# Tuning a minibinder against a Prochlorococcus uracil-DNA glycosylase

The surface this binder covers is made of a loop near the target's N-terminus, a tyrosine on a strand, and one face of a helix with the loop that follows it. It belongs to type-4 uracil-DNA glycosylase from Prochlorococcus, and the binder is a helical miniprotein of 63 residues.

Target sequence: MKRLVIGRGSVFADLLIIGEAPGAQEDLEGKPYVGKSGKLLNELLIQAGIDYKKDVYFCNVIKCRPPNNRKPTAREINIHKPWLLQQIKLVDPKFILLTGSTAMRAILEVKDPISNLRGQWIKQDGREIMIIFHPSYLLRFPSKEINKPYHLTLKDLENVSDRLYAV

Starting binder: MTPPERMIQELITILTSSDMDRISPERIERVTQLIAARRRDPSNEEALRELAAHYMEIQRILA

Predicted starting complex, target first:
């Protein structure tokens, strides 16, 4: 069952959130970020003080669900990347949030481990980019202790919130 | 979502898919500029009218 999952959210959003690919629930509903990972991300956005219904547009690098939720191949990423780049241009966000290594590598074309780049602001093409762990990683490692993935991700999102709502 | 915002969402969806290959690069660029004009000034009725004309023509092309 092959369904295009393009995006959802505010058409004039200042923050664009880019994930890896649609999962099972996203494929069923035709909307990004409606499964368990998406619900966790929404909770984290709220905790960080981000009004995602008003200020966020959500999408993925890959626009349709890969078989068995496998990681996308480099070929699949290259096929979908022109659509992703056009989507960025149309939404025209001030800020981009990359969730996970697939999104990070697709946009930044870097070889660095995500643990080295998360939580840092990078300027590219007149926009500011933040990298966080993919929410699915937090589901596998749910501890909220200081310096664990959940805590680091919440701190990264608080940093995004500060920049997004700065006067 | 207001009717203009709904139209803009549909345009983003169309132009972020394989359907964009059926739309001229010149029209895509103009639509992009008009969306940006509405972002800068939500009361820009000239931009909205031209966006609506492009939307209608895109729907005809895709029909």
């Amino acid at each position: 069952m092959k369904r295009l999952v393009i995006g959802r959210g505010s058409v004039f959003a200042d923050l664009l959130i880019i994930g890896e690919a649609p999962g099972a629930q996203e494929d069923l509903e035709g909307k990004p970020y409606v499964g368990k990972s998406g619900k966790l991300l929404n909770e984290l956005l709220i905790q960080a003080g981000i009004d995602y219904k008003k200020d966020v547009y959500f999408c993925n690098v890959i626009k349709c669900r890969p078989p068995n939720n496998r990681k996308p191949t480099a070929r699949e990423i290259n096929i979908h990347k022109p659509w992703l780049l056009q989507q960025i241009k149309l939404v025209d966000p001030k800020f981009i949030l990359l969730t996970g290594s697939t999104a990070m590598r697709a946009i930044l074309e870097v070889k660095d481990p995500i643990s080295n780049l998360r939580g840092q602001w990078i300027k590219q093409d007149g926009r500011e980019i933040m990298i966080i762990f993919h929410p699915s990683y937090l589901l596998r490692f749910p501890s909220k202790e200081i310096n664990k993935p959940y805590h680091l991700t919440l701190k990264d999102l608080e940093n995004v919130s500060d920049r997004l709502y700065a006067v | 979502m207001t009717p203009p915002e709904r139209m803009i969402q549909e345009l983003i969806t169309i132009l972020t898919s394989s359907d964009m290959d059926r739309i001229s690069p010149e029209r895509i660029e103009r639509v992009t500029q008009l969306i940006a004009a509405r972002r800068r000034d939500p009361s820009n009725e000239e931009a909205l009218r031209e966006l609506a004309a492009h939307y209608m023509e895109i729907q005809r092309i895709l029909a």

Every structure and binding change here comes from a computational model, not from measurement.

At the start, binder helix 1 lies across target I6, V11, F12, Y57, W83, Q87 and L90. Helix 2 meets target Q86, while helix 3 reaches target F12, K89, V91 and D92. Each variant is built on and compared with the template, meaning the best design so far.

## L15->F

Problem: Binder L15, in helix 1, rests against target L90. How does L15->F affect recognition?

Solution: Predicted recognition suffers, and the model finds no reliable pose. A rigid ring may fit this spot less well than leucine does.

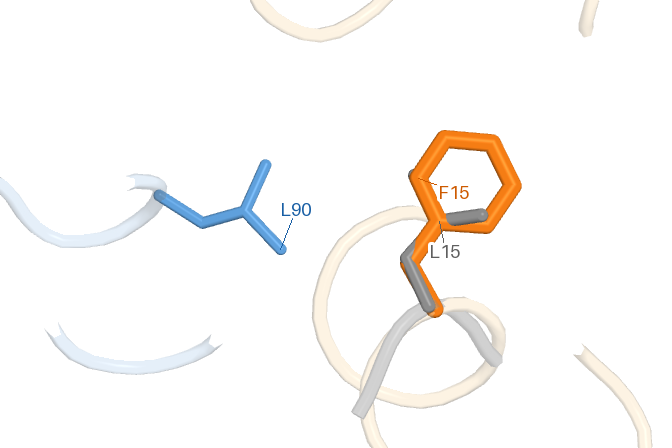
L15->F beside target L90, with the old side chain gray, the new one orange and target residues blue. Dashes in these pictures mark polar contacts in a single prediction; the text counts only contacts that most of the models share.

## E5->Q

Problem: Binder E5, early in helix 1, touches target V11. Would dropping E5->Q from the panel mean missing a better binder?

Solution: No, predicted binding declines, and the pose is uncertain. The edit removes a negative charge, but contact with a valine doesn't explain why that matters.

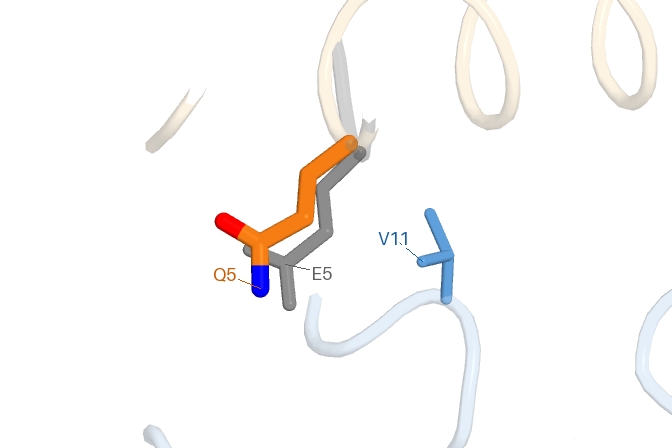
E5->Q near target V11, overlaid on the template's pose.

## L15->Y

Problem: Binder L15 meets L90 on the target helix. Which way does L15->Y shift affinity?

Solution: Predicted affinity falls steeply, with no convincing pose. Tyrosine probably shares phenylalanine's awkward shape and adds a hydroxyl that is costly to bury.

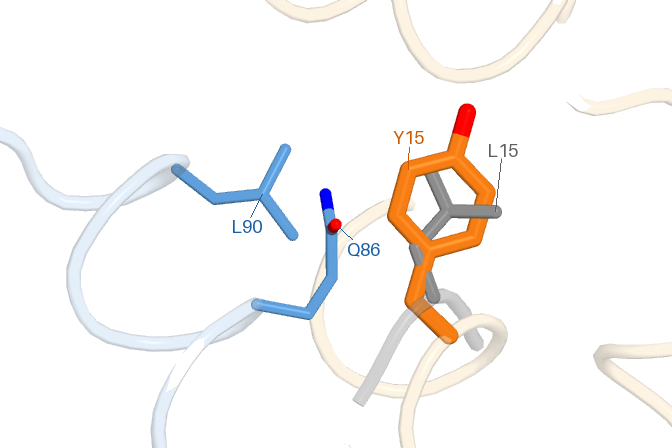
L15->Y with target Q86 and L90, overlaid on the template's pose.

## T13->D

Problem: Binder T13, in helix 1, leans on I6 in the target loop. Is the T13->D variant predicted to bind more strongly?

Solution: No, it is predicted to bind more weakly, and its placement is unclear. A carboxylate is likely a poor neighbour for nonpolar isoleucine.

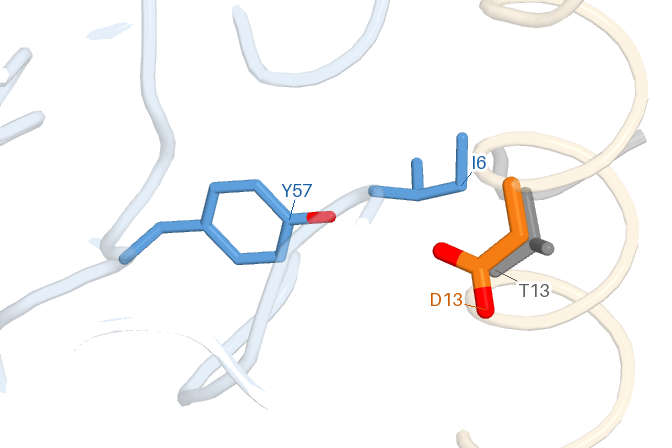
T13->D with target I6 and Y57.

## T16->S

Problem: Binder T16, at the end of helix 1, contacts target I6, W83 and Q87. Should T16->S be avoided?

Solution: No, it greatly boosts predicted binding, and this variant becomes the template. S16 keeps only the contact with target Q87, while binder I12 gains one with target V91. Removing a methyl group may relieve crowding and let the helix settle.

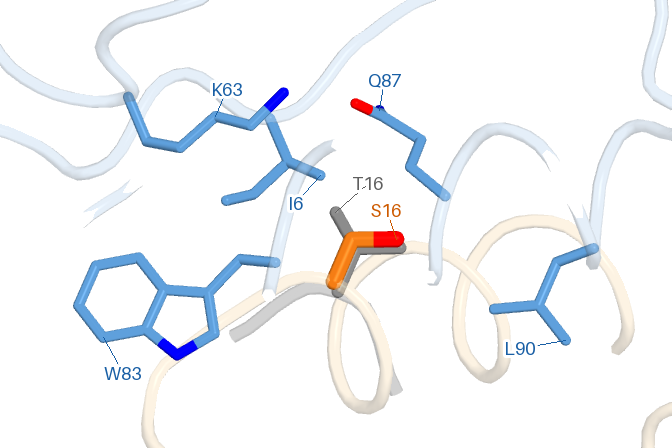
T16->S among target I6, K63, W83, Q87 and L90.

## L15->S + I35->W

Problem: Binder L15 touches target L90, while I35, in helix 3, grazes target F12 and L90. What does L15->S + I35->W do to recognition?

Solution: Modelled recognition suffers badly, and no dependable pose emerges. Serine may leave a gap or tryptophan may crowd the interface, but their effects can't be separated here.

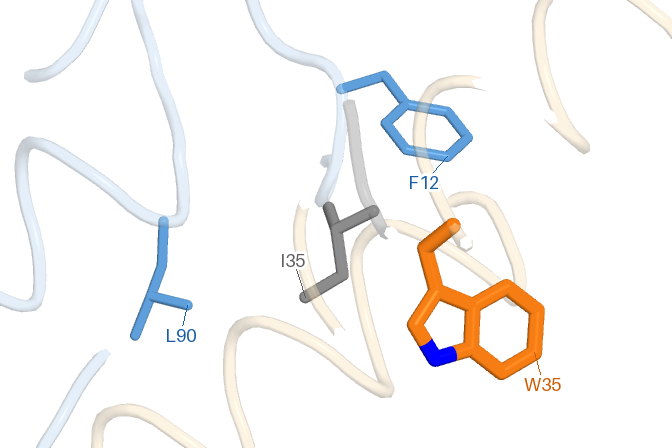
I35->W with target F12 and L90, overlaid on the template's pose.

## L15->I

Problem: L15->I swaps the binder leucine facing target L90 for its isomer. Would skipping it mean missing a better binder?

Solution: No, predicted binding declines sharply. I15 still touches target L90 and also reaches Q86, so the contacts don't explain the loss. Branching closer to the backbone may disturb how the helix sits.

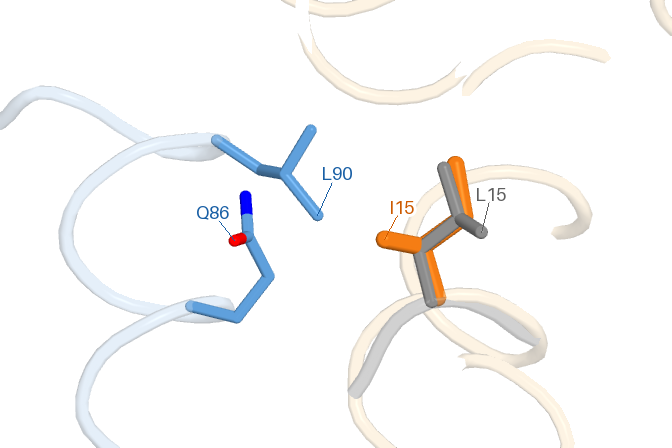
L15->I beside target Q86 and L90.

## L15->K

Problem: L15->K puts a positive charge where binder leucine meets target L90. In which direction does affinity move?

Solution: Far downward, the model predicts, and the pose is unresolved. Lysine probably pays to bring its charge into a nonpolar spot, and target K89 may repel it.

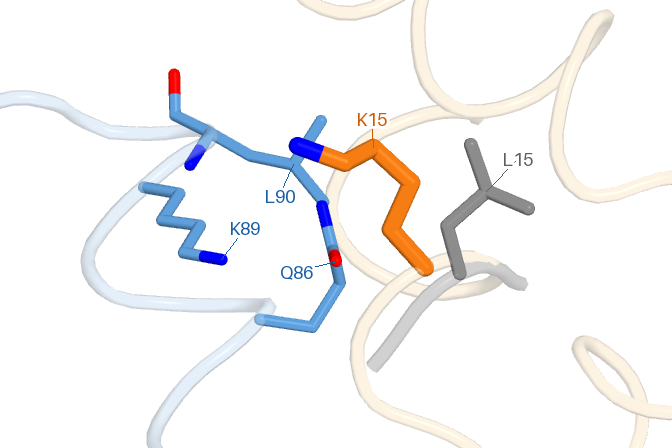
L15->K with target Q86, K89 and L90, overlaid on the template's pose.

## I28->V

Problem: Binder I28, in helix 3, only brushes target Q86. Does the I28->V variant bind more strongly?

Solution: No, predicted binding is comparable, so the template keeps I28. V28 sits against target Q86, and binder T32 gains a hydrogen bond to it plus contacts with target K89 and L90. Binder Q9 loses its packing against target Y57, and the rearrangement seems to bring no net benefit.

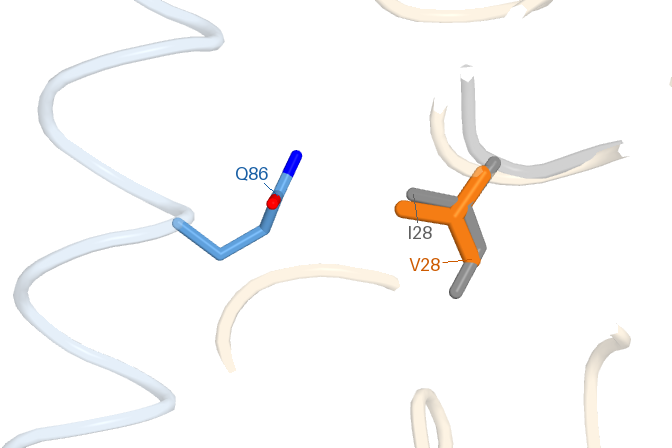
I28->V next to target Q86.

## R39->V

Problem: Binder R39, in helix 3, hydrogen-bonds to the backbone of target F12 and V91 and lies against F12 and D92. Should R39->V be avoided?

Solution: Yes, computed binding drops heavily, leaving no trustworthy pose. Valine's short, uncharged side chain can't make those hydrogen bonds, which likely removes an anchor.

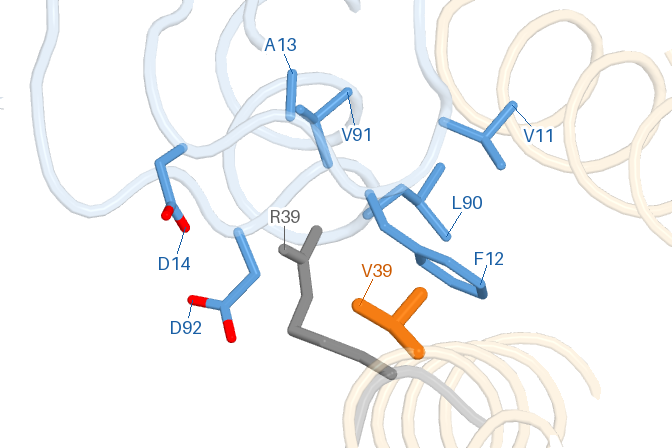
R39->V with target F12, D14, V91 and D92, overlaid on the template's pose.

## Q9->G

Problem: Binder Q9, in helix 1, touches target V11 and Y57 and hydrogen-bonds to the tyrosine. How does Q9->G change recognition?

Solution: Predicted recognition improves, and G9 joins S16 in the template. Glycine hardly reaches target V11, so new contacts don't explain the gain. Perhaps glutamine's hydrogen bond fails to repay the cost of taking its amide out of water.

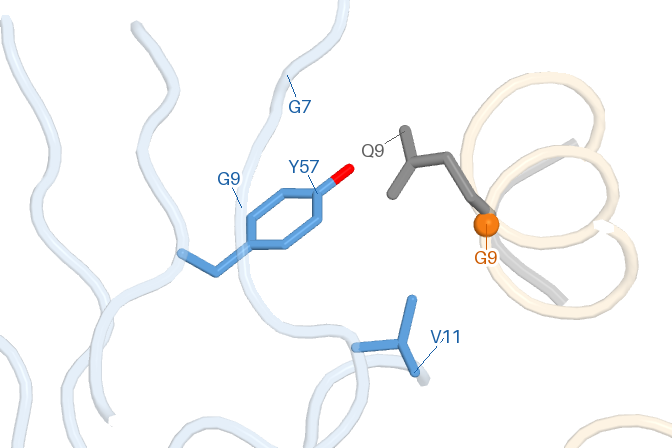
Binder Q9->G with target G7, G9, V11 and Y57.

## L15->T

Problem: Binder L15 still rests on target L90. Would leaving out L15->T mean overlooking a better binder?

Solution: No, binding is expected to be far weaker, and the model can't place the binder with confidence. Threonine is smaller and more polar. Together with the earlier substitutions, this suggests that the site needs both leucine's shape and its hydrophobicity.

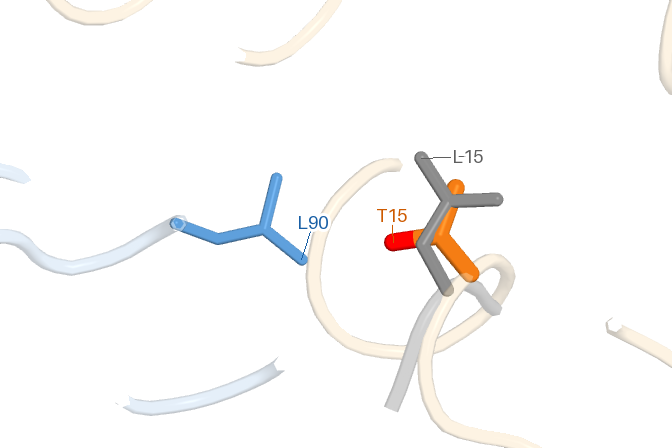
L15->T beside target L90, overlaid on the template's pose.

## G9->F + R39->K

Problem: Binder G9 skims target V11, while R39 touches target F12 and hydrogen-bonds to the backbone of F12 and V91. Which way does G9->F + R39->K move affinity?

Solution: Predicted affinity rises, and both edits enter the template. F9 covers target G7, R8, V11 and Y57. K39 touches target F12, forms a salt bridge with D14 and hydrogen-bonds to the backbone of V91 and D92. Elsewhere, binder I12 reaches target Y57, I28 meets target Q86, and T32 hydrogen-bonds to that glutamine.

The ring plausibly suits the valine and tyrosine patch, while lysine keeps a long, positive side chain near two aspartates. Since the edits come together, neither can take the credit alone.

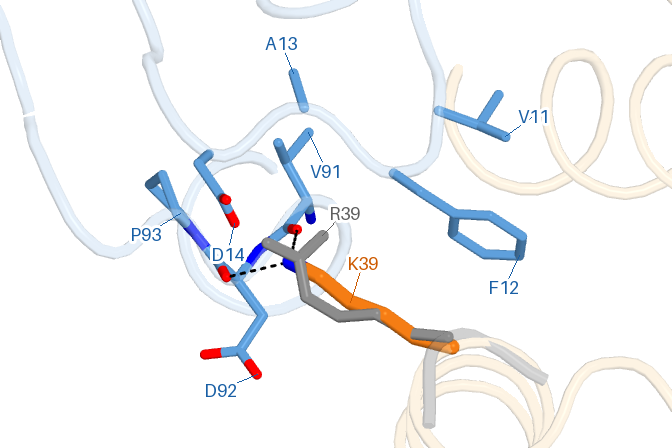
R39->K among target F12, D14, V91 and D92.

## P42->R

Problem: Binder P42 sits in a loop and makes no lasting contact with the target. Is the P42->R variant expected to bind more strongly?

Solution: No, it looks comparable in the model, and P42 stays. R42 reaches target F12, but this peripheral contact may be too exposed to add much.

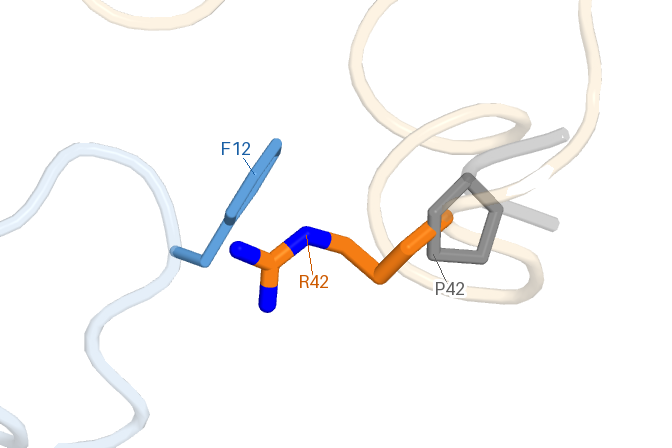
P42->R near target F12.

## S18->D

Problem: Binder S18, in helix 2, lies against target W83. Is S18->D an edit to avoid?

Solution: Not necessarily; it is predicted to be neutral, and the template keeps S18. D18 touches the same tryptophan, perhaps with its charge left in water.

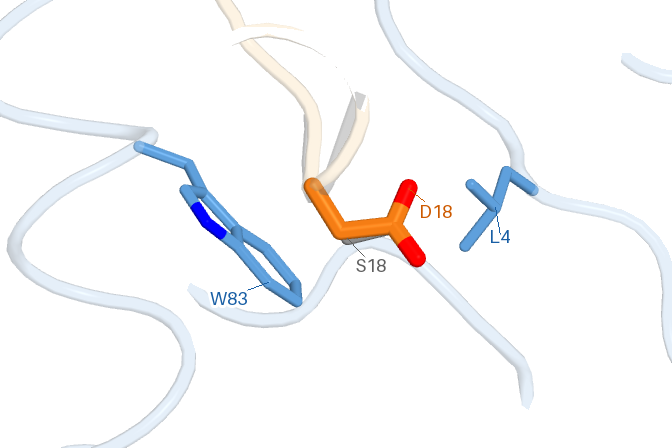
S18->D with target L4 and W83.

## S17->F + M20->W

Problem: Binder S17, in a loop, lightly touches target L4, I6 and W83, while M20, in helix 2, contacts target W83 and Q86. How does recognition respond to S17->F + M20->W?

Solution: Predicted recognition suffers greatly. F17 presses against target L4, I6 and W83, and W20 against P82, W83 and Q86. However, binder S18 loses target W83, I28 loses target Q86, and the hydrogen bond from T32 to Q86 disappears. One or both rings may wedge the neighbouring surfaces apart.

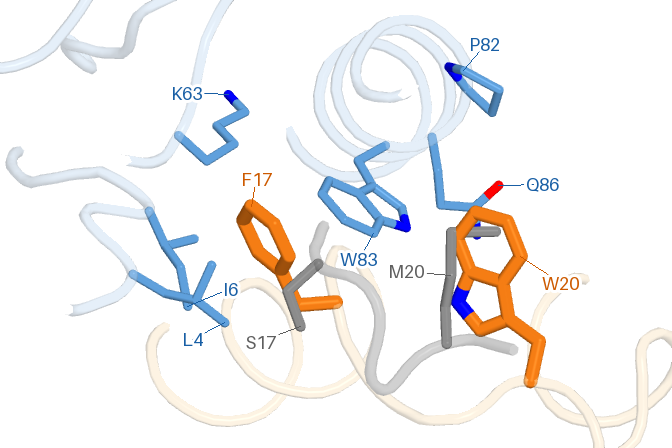
S17->F + M20->W with target L4, I6, K63, P82, W83 and Q86.

## I12->V + D21->E

Problem: Binder I12, in helix 1, contacts target V11, Y57, L90 and V91, while D21, in helix 2, grazes target W83. Would dropping I12->V + D21->E forfeit a better binder?

Solution: No, modelled binding is about the same, and neither edit is kept. V12 retains only target V11 and L90, while E21 rests on target W83 and hydrogen-bonds to it. Binder E5 and I8 lose target V11, and F9 loses target G7. Gains and losses may cancel.

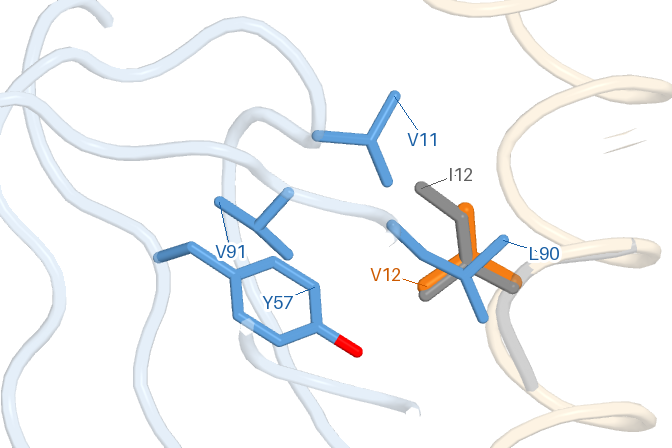
I12->V among target V11, Y57, L90 and V91.

## I35->R

Problem: Binder I35 makes only glancing contact with target F12 and L90. In which direction does I35->R shift affinity?

Solution: Predicted affinity drops sharply, with no reliable pose. The space is probably too tight or too nonpolar for arginine, which would also fit the loss in the variant containing I35->W.

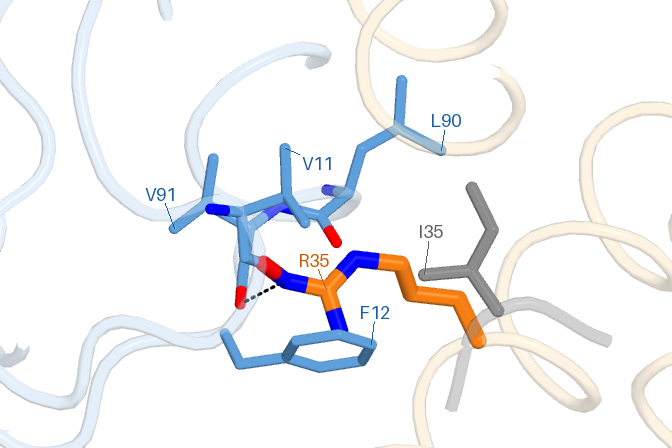
I35->R with target V11, F12, L90 and V91.

## The final design

The best design carries Q9->F + T16->S + R39->K, with position 9 passing through glycine on the way. It is predicted to bind far better than the start, and its interface is modelled with confidence.

Final binder: MTPPERMIFELITILSSSDMDRISPERIERVTQLIAARKRDPSNEEALRELAAHYMEIQRILA

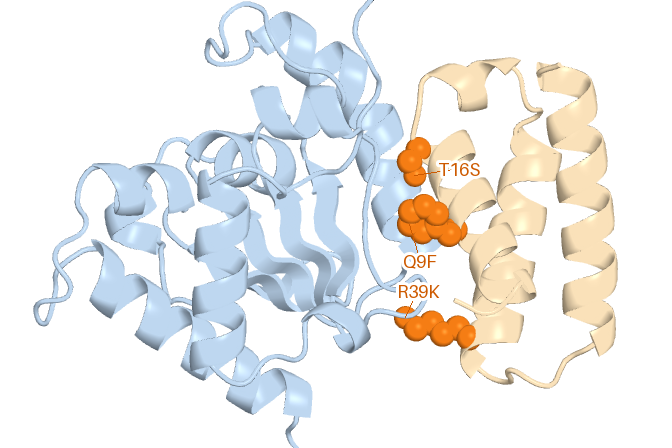
The whole complex, with the target pale blue, the binder pale orange and the side chains of Q9->F + T16->S + R39->K as orange spheres.

## What this target wants from a binder

The predictions favor a nonpolar face on helix 1, where binder I8, F9, I12 and L15 cover target V11, F12, Y57, L90 and V91. Leucine is preferred at position 15 over every replacement tried, even isoleucine. Position 16 does much better with serine than threonine, and position 9 doesn't need its hydrogen bond to target Y57.

On helix 3, the model favors a long, positive hydrogen-bond donor at position 39, reaching the target backbone around V91. The best combination pairs lysine there with phenylalanine at position 9. Binder S18, M20, I28 and T32 complete the interface along the target helix, and the edits tried at binder positions 18, 28 and 42 make little difference.

The predictions argue against glutamine at binder position 5, aspartate at 13, arginine at 35, valine at 39, and large rings at 17 and 20 together. Added bulk is best avoided where it displaces neighbouring contacts, as is new charge facing the target's nonpolar side chains.